# Mutating a nanobody against a bacterial UPF0033 domain-containing protein

The target is a bacterial UPF0033 domain-containing protein: MDIRAHVCPMTWVRVKLALERVDSGALLEVLLRGDEPLRNIPRSAAGEGHELVSSGPGHADGEHRLVLRKKR

The starting nanobody, numbered sequentially along its chain, is: QWQLVESGGGLVQAGGSLRLSCTASGFTFSDYAMGWYRQTAGNEREWVAFIDEGGGTNYADSVKGRFTISRDNAKNTVYLQMNSLKPEDTAVYYCATILDYDDNIIIIIHYWGQGTPVTVSS

Predicted complex (target, then binder):
């Protein structure tokens, strides 16, 4: 799936599904591109009770790195 | 629950070889891509190698031709064969389970445990 094509809610859905598969308190690292997912994923994760642990540049131009912690 | 246990690290002379292992439990190993990463003190973790669910591989330029990733789904194990080791390969090596990925997003579970240290002396 090419998330650059359009679907910002689909990117959150993929992160949400990943969070559902892991244990409470686990950390996920998300490397992504695009301003909308960068804004939406932390907001949506917080809305479901997860924590944004860190946010910063990724490895390449235009890439961003988020670390999320699954809620208790 | 989900566990990854790295082993096989040690002290080796430059030019030598090591084989790292990472054994998984608590999930269906064959459903996921796996990766190896390494980290030196004071630096961020560096991606080293990737293997997809079907055995397709990719490598960081710094290790291409010297390292080989492989997997044995019957043993829930991913391997990193490291040949022609250099002092700059000294690091703690971690495996990771990649939960979802495409050209624009990679979602991985954070590294567990302590990894397996590799020291390459000159």
């Amino acid at each position: 799936m090419d998330i650059r094509a359009h679907v910002c809610p689909m990117t959150w859905v993929r992160v949400k599904l990943a969070l559902e598969r892991v244990d409470s308190g686990a950390l996920l690292e998300v490397l992504l591109r695009g301003d909308e997912p960068l804004r939406n994923i932390p907001r949506s994760a917080a809305g479901e009770g997860h924590e944004l642990v860190s946010s910063g540049p990724g490895h390449a131009d235009g890439e961003h790195r988020l670390v999320l912690r699954k809620k208790r | 629950q989900w566990q990854l246990v790295e082993s096989g690290g040690g002290l080796v002379q430059a030019g030598g070889s090591l084989r790292l292992s990472c054994t998984a439990s608590g999930f269906t190993f064959s459903d996921y891509a796996m990766g190896w990463y390494r980290q030196t003190a004071g630096n961020e973790r560096e991606w080293v190698a990737f293997i997809d669910e079907g055995g397709g591989t990719n490598y960081a330029d710094s290790v291409k031709g010297r390292f080989t990733i492989s997997r044995d789904n019957a043993k829930n194990t991913v391997y990193l064969q490291m040949n022609s080791l250099k002092p700059e390969d000294t690091a703690v090596y971690y495996c990771a389970t990649i939960l979802d990925y495409d050209d624009n997003i990679i979602i991985i579970i954070h590294y567990w445990g302590q990894g397996t240290p590799v020291t390459v002396s000159s």

All structures and binding outcomes here are computed predictions, and none comes from an experiment.

Trial 1. The binder mutations are tyrosine 32 to histidine in CDR1 and leucine 99 to asparagine in CDR3. Tyr32 grazes target Arg21, and Leu99 rests on target Ala18. The pair is predicted to weaken binding, so the starting design remains the parent sequence, the best so far. No reliable pose emerges, though losing a nonpolar contact with the target's helix may contribute.

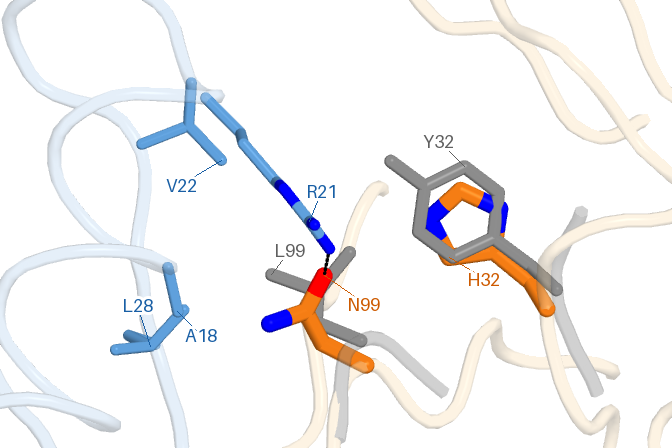
Tyrosine 32 to histidine and leucine 99 to asparagine near target Ala18 and Arg21, with old side chains gray, new ones orange and target residues blue. Throughout, dashed lines are the polar contacts of just the one model drawn; the text counts only contacts that most of the models share.

Trial 2. Aspartate 100 to leucine is paired with isoleucine 108 to arginine, both in CDR3. Asp100 forms a salt bridge with target Arg14, while Ile108 hydrogen-bonds to target Glu29, backbone to backbone. Predicted binding is essentially unchanged, and neither is kept. Leu100 only packs against Arg14, whereas Arg108 adds a salt bridge to Glu29, so a loss and a gain may cancel.

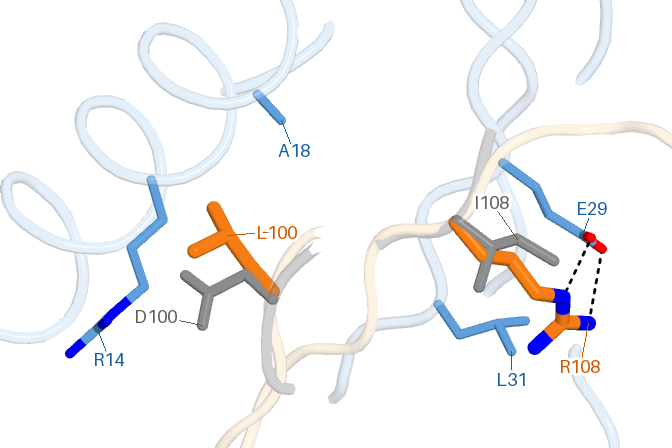
Aspartate 100 to leucine and isoleucine 108 to arginine, with target Arg14 and Glu29.

Trial 3. Aspartate 100 to glycine removes the same partner of target Arg14, and isoleucine 106 to phenylalanine alters a residue backbone-bonded to target Leu31. Binding is predicted to stay level, so the parent sequence stands. Gly100 makes no lasting contact, and Phe106 trades the backbone bond for packing against target Thr11, Arg14 and Leu32, which perhaps compensates.

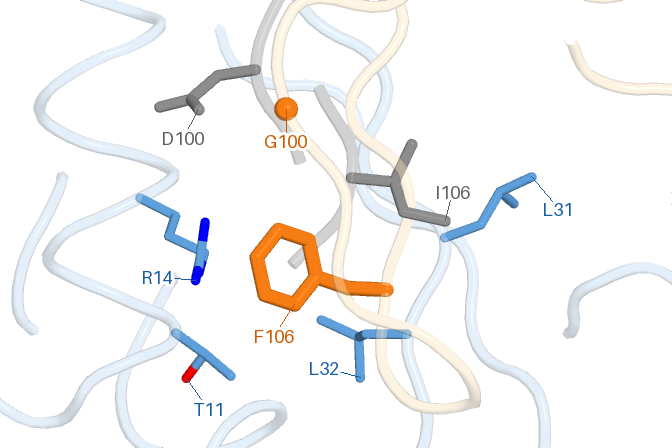
Aspartate 100 to glycine and isoleucine 106 to phenylalanine near target Thr11, Arg14 and Leu32, with the old binder laid onto the new pose.

Trial 4. Isoleucine 106 to valine shortens the residue paired with target Leu31. It has little predicted effect and is dropped. The backbone bond survives, suggesting that isoleucine's extra carbon contributes little.

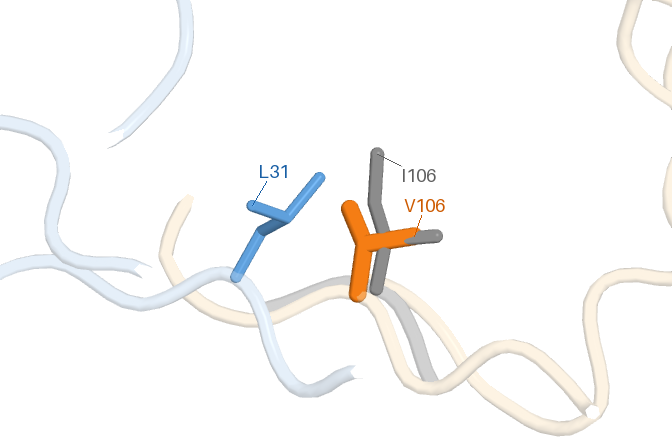
Isoleucine 106 to valine, beside target Leu31.

Trial 5. Isoleucine 108 to asparagine accompanies isoleucine 109 to glutamate. Ile108 pairs with target Glu29, and Ile109 lies against target Val22 and Leu28. Predicted binding holds steady, and neither is adopted. Asn108 adds a hydrogen bond to Glu29, possibly offsetting the Leu28 contact that Glu109 loses.

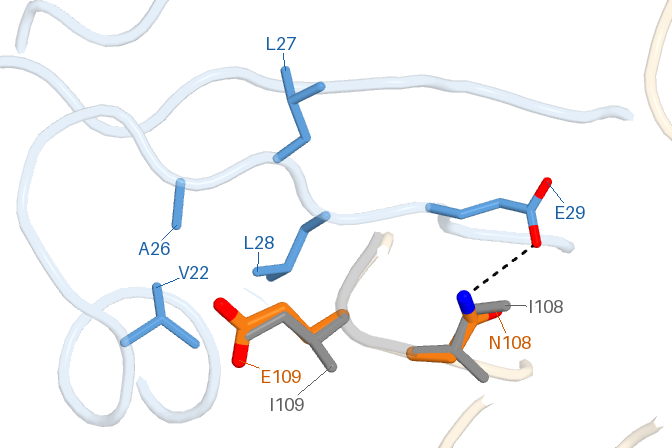
Isoleucine 108 to asparagine and isoleucine 109 to glutamate, with target Val22, Leu28 and Glu29.

Trial 6. Isoleucine 106 to valine, opposite target Leu31, returns with isoleucine 107 to serine. Ile107 nestles against target Arg14, Val15 and Val30. Binding is predicted to be about the same, leaving the parent sequence in place. Ser107 loses that packing but bonds to Leu31's backbone, and Val106 now touches target Leu31, Arg33 and Glu63, which may make up the difference.

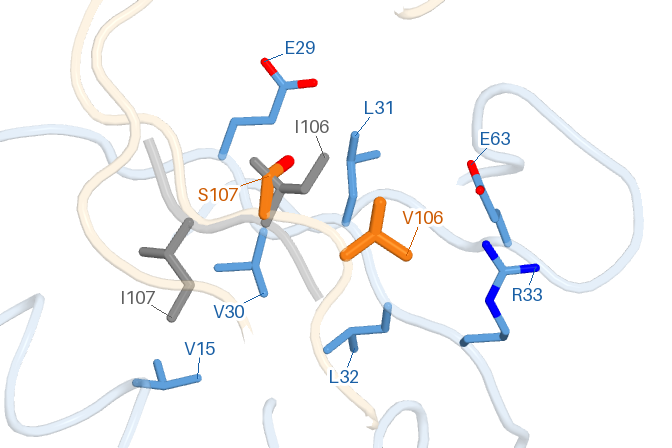
Isoleucine 106 to valine and isoleucine 107 to serine, with target Val15, Val30, Leu31 and Arg33.

Trial 7. Isoleucine 108 to threonine puts a small polar side chain opposite target Glu29. It is predicted to strengthen binding and enters the parent sequence. The backbone bond persists, and binder His110 gains contacts with target Glu29 and Val67. Threonine favors extended strands and may suit an acidic neighbor better than isoleucine does.

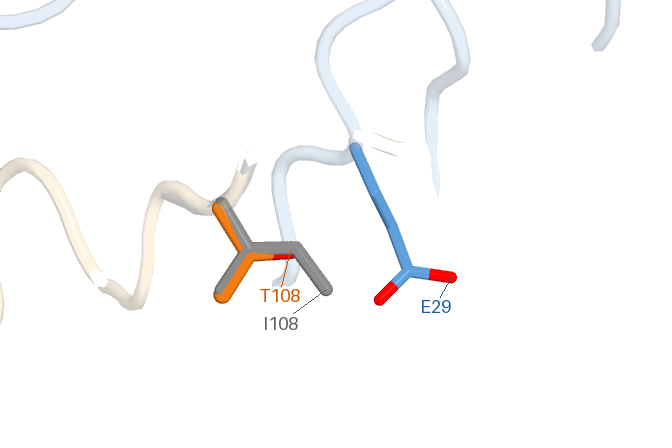
Isoleucine 108 to threonine, beside target Glu29.

Trial 8. Isoleucine 106 to methionine places a flexible side chain opposite target Leu31. Predicted binding hardly moves, so isoleucine stays. Binder His110 loses touch with target Val67, but the Leu31 bond remains, presumably because it uses only backbone atoms.

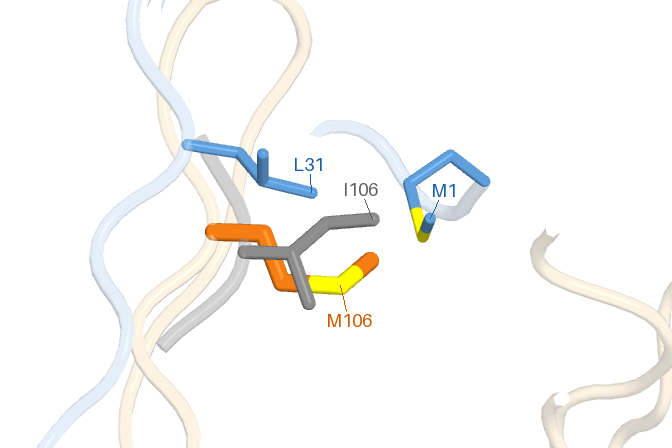
Isoleucine 106 to methionine, with target Met1 and Leu31.

Trial 9. Threonine 108 to proline changes the backbone partner of target Glu29. This is predicted to weaken binding greatly and is discarded. The binder cannot be placed with confidence. Proline lacks an amide hydrogen and restricts the backbone, so it probably disrupts pairing with the target's strand.

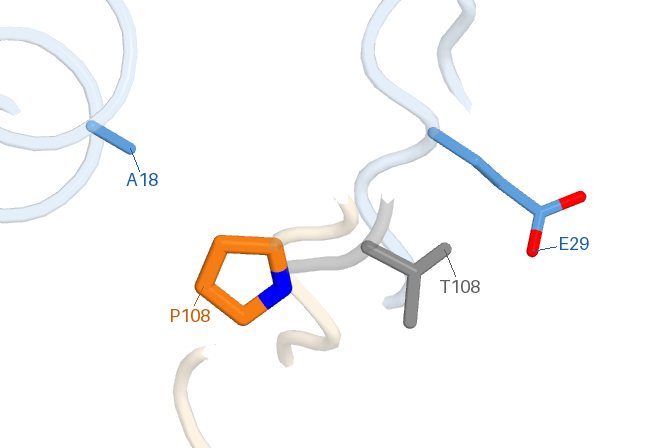
Threonine 108 to proline near target Ala18 and Glu29, with the variant laid onto the earlier design's pose.

Trial 10. Isoleucine 109 to tyrosine enlarges the residue touching target Val22 and Leu28. The mutation is predicted to strengthen binding and is carried forward. Tyr109 retains only Val22, but binder Ile106 gains packing with target Leu31, and binder Ile107 with Leu28. The benefit may come from a closer fit along the strand.

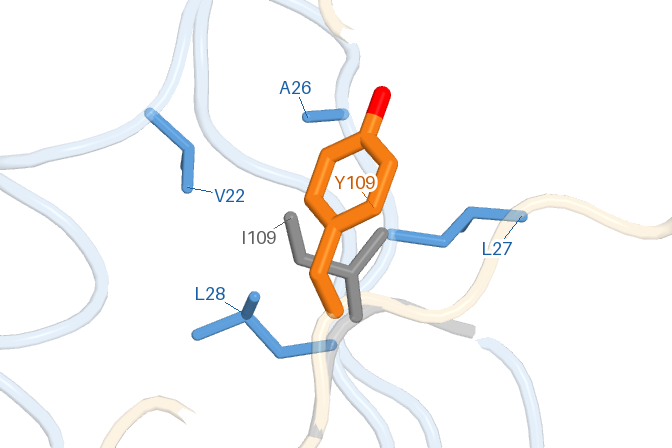
Isoleucine 109 to tyrosine, with target Val22, Ala26 and Leu28.

Trial 11. Aspartate 102 to tyrosine comes with isoleucine 106 to arginine. Asp102 forms a salt bridge with target Arg14, and Ile106 both bonds to and packs against target Leu31. Together they are predicted to weaken binding, and both are dropped. Tyr102 touches target Met10 and Arg14 without pairing charges, Arg106 keeps only its backbone bond, and binder Tyr101 loses a hydrogen bond to Arg14. A looser hold on that arginine is a plausible cause.

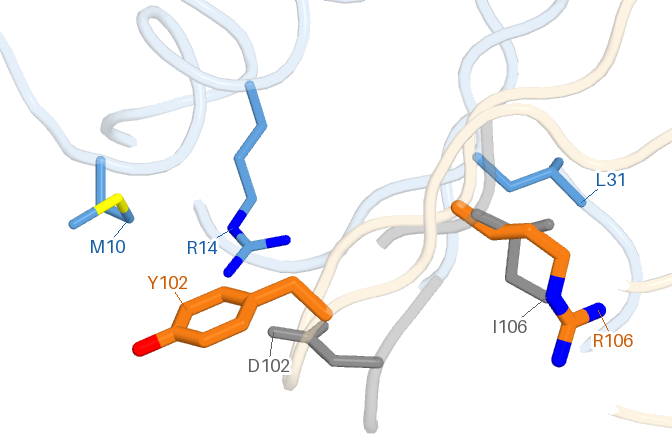
Aspartate 102 to tyrosine and isoleucine 106 to arginine, with target Met10, Arg14 and Leu31.

Trial 12. Tyrosine 32 to arginine and aspartate 102 to glutamate alter the residues contacting target Arg21 and Arg14, respectively. The pair is predicted to weaken binding sharply and is set aside. No dependable pose is available to explain this. Repulsion from Arg21 and an overlong acid at 102 are both possible.

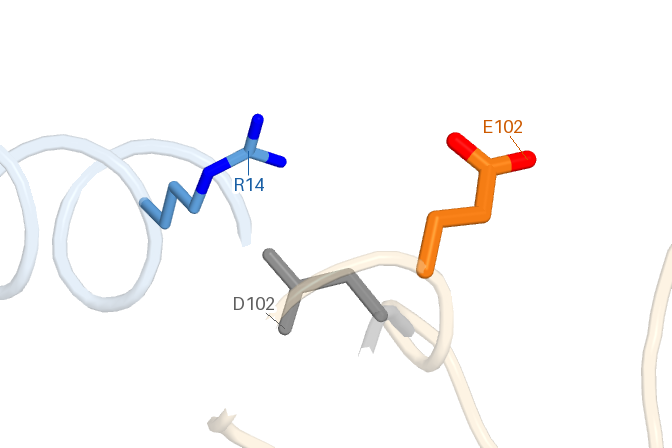
Aspartate 102 to glutamate, beside target Arg14.

Trial 13. Glycine 56 to serine, in CDR2, joins histidine 110 to tyrosine. Gly56 has no persistent contact, while His110 bonds to target Leu27's backbone and packs along Leu27, Leu28 and Glu29. The combination is predicted to strengthen binding, and both are kept. Tyr110 exchanges Glu29 for target Val67, binder Tyr111 reaches Leu27, and framework Glu44 hydrogen-bonds to target His59. Better nonpolar packing may help, although Ser56, still without a steady contact, could act indirectly.

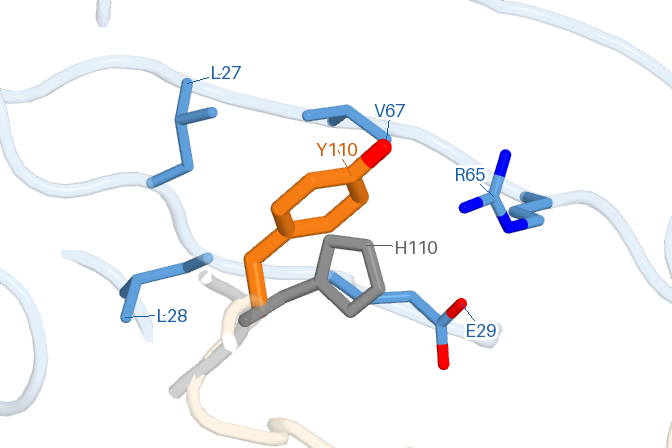
Histidine 110 to tyrosine, with target Leu27, Leu28 and Val67.

Trial 14. Aspartate 100 to tyrosine and isoleucine 106 to methionine change partners of target Arg14 and Leu31, respectively. They are predicted to weaken binding, so the parent sequence stands. Met106 keeps the backbone bond and Tyr100 hydrogen-bonds to Arg14, but that arginine loses both salt bridges and its bond to binder Tyr101. The bulky ring may unsettle the surrounding loop.

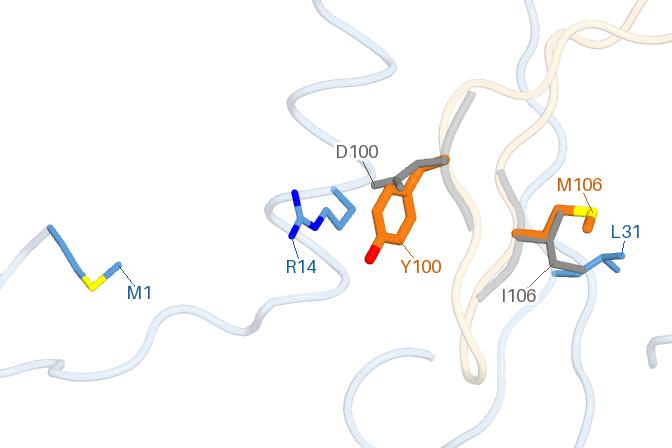
Aspartate 100 to tyrosine and isoleucine 106 to methionine, with target Arg14 and Leu31.

Trial 15. Threonine 108 to arginine is combined with tyrosine 110 to aspartate. Thr108 pairs with target Glu29, and Tyr110 contacts target Leu27, Leu28 and Val67. This is predicted to strengthen binding, and both join the parent sequence. The backbone bonds persist, Asp110 lies along Leu27 to Glu29, and Arg108 forms a salt bridge with Glu29 despite approaching the positive target Arg65. The new bridge may outweigh that repulsion, though neither mutation is tested alone.

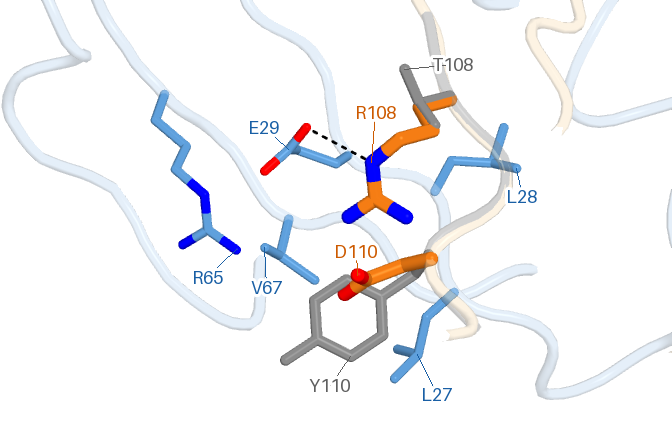
Threonine 108 to arginine and tyrosine 110 to aspartate, with target Leu27, Glu29 and Arg65.

Trial 16. Arginine 108 to isoleucine and tyrosine 109 to isoleucine restore two starting residues. Arg108 bridges to target Glu29, and Tyr109 rests on target Val22 and Ala26. The reversal is predicted to weaken binding substantially and is not kept. The salt bridge and Ala26 contact vanish, and binder Trp2 leaves Val22. Since the backbone bond at 108 survives, side chains probably matter here too.

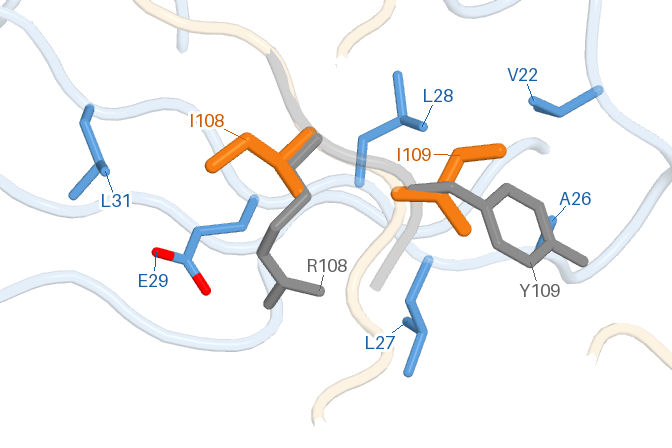
Arginine 108 to isoleucine and tyrosine 109 to isoleucine, with target Val22, Ala26 and Glu29.

Trial 17. Aspartate 100 to isoleucine accompanies aspartate 110 to glutamate. Asp100 bridges to target Arg14, and Asp110 runs along target Leu27 to Glu29. These mutations are predicted to weaken binding markedly, so both aspartates stay. Ile100 touches Arg14 without a salt bridge, while Glu110 gains one with target Arg65 but nears the negative Glu29. The lost charge pair, the new repulsion or both may be responsible.

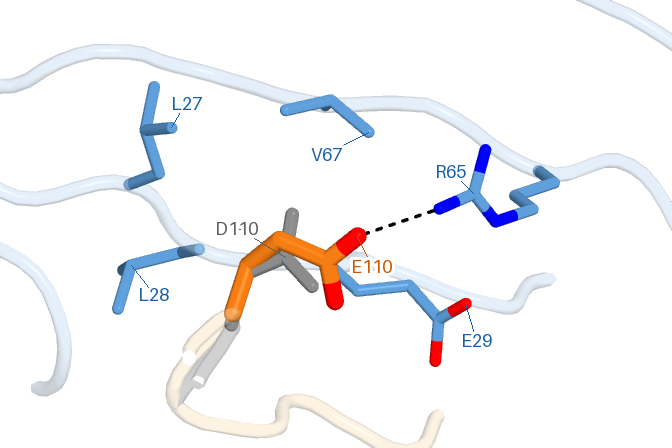
Aspartate 110 to glutamate, with target Leu27, Glu29 and Arg65.

Trial 18. Isoleucine 107 to serine is paired with arginine 108 to proline. Ile107 sits among target Arg14, Val15, Ala18, Leu28 and Val30, and Arg108 holds target Glu29. The pair is predicted to weaken binding severely and is discarded. The binder shifts pose, with Ser107 bonding to Glu29's backbone and Pro108 merely brushing target Val22, Leu27 and Leu28. Proline probably disturbs strand pairing again, and lost packing at 107 may add to the cost.

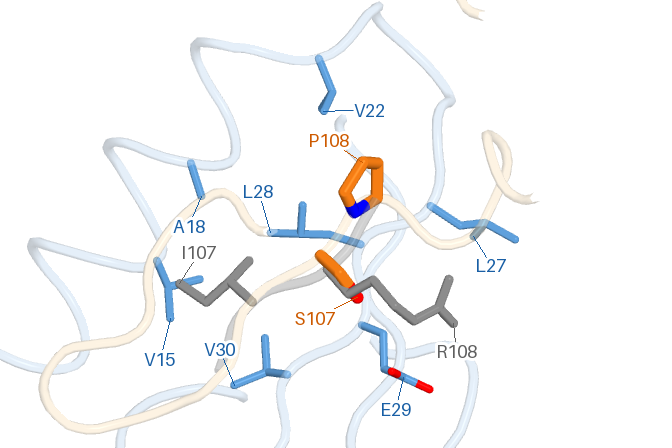
Isoleucine 107 to serine and arginine 108 to proline, with target Val15, Ala18, Leu28 and Glu29.

The best design comes from trial 15. It carries Ser56, Arg108, Tyr109 and Asp110 and is predicted to bind far more strongly than the starting nanobody: QWQLVESGGGLVQAGGSLRLSCTASGFTFSDYAMGWYRQTAGNEREWVAFIDEGGSTNYADSVKGRFTISRDNAKNTVYLQMNSLKPEDTAVYYCATILDYDDNIIIRYDYWGQGTPVTVSS

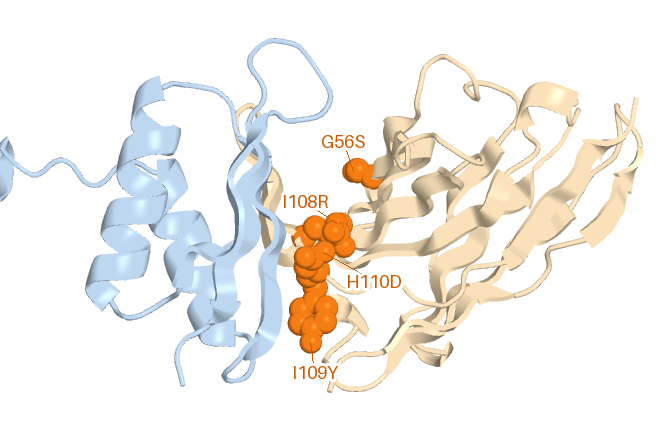
The final complex, with the target pale blue, the binder pale orange and side chains that differ from the start as orange spheres.

The predictions favor a CDR3 that lies along the target's strand, with binder positions 104, 106, 108 and 110 backbone-bonded to target Arg33, Leu31, Glu29 and Leu27. At 108 they prefer threonine to isoleucine, and do best with arginine facing Glu29 when aspartate occupies 110. They favor tyrosine at 109, against target Val22. Binder Leu99 and Ile107 cover the nonpolar surface between the target's helix and strand, although serine at 107 is tolerated in one early pairing. Valine or methionine at 106 makes little difference.

The predictions also favor aspartates at 100 and 102 around target Arg14. Replacing Asp100 is neutral early and costly later, and both replacements of Asp102 fare worse, always alongside a second mutation. They argue against proline at 108 most clearly, and more tentatively against lengthening the acids at 102 and 110 or replacing binder Tyr32 and Leu99 with more polar residues.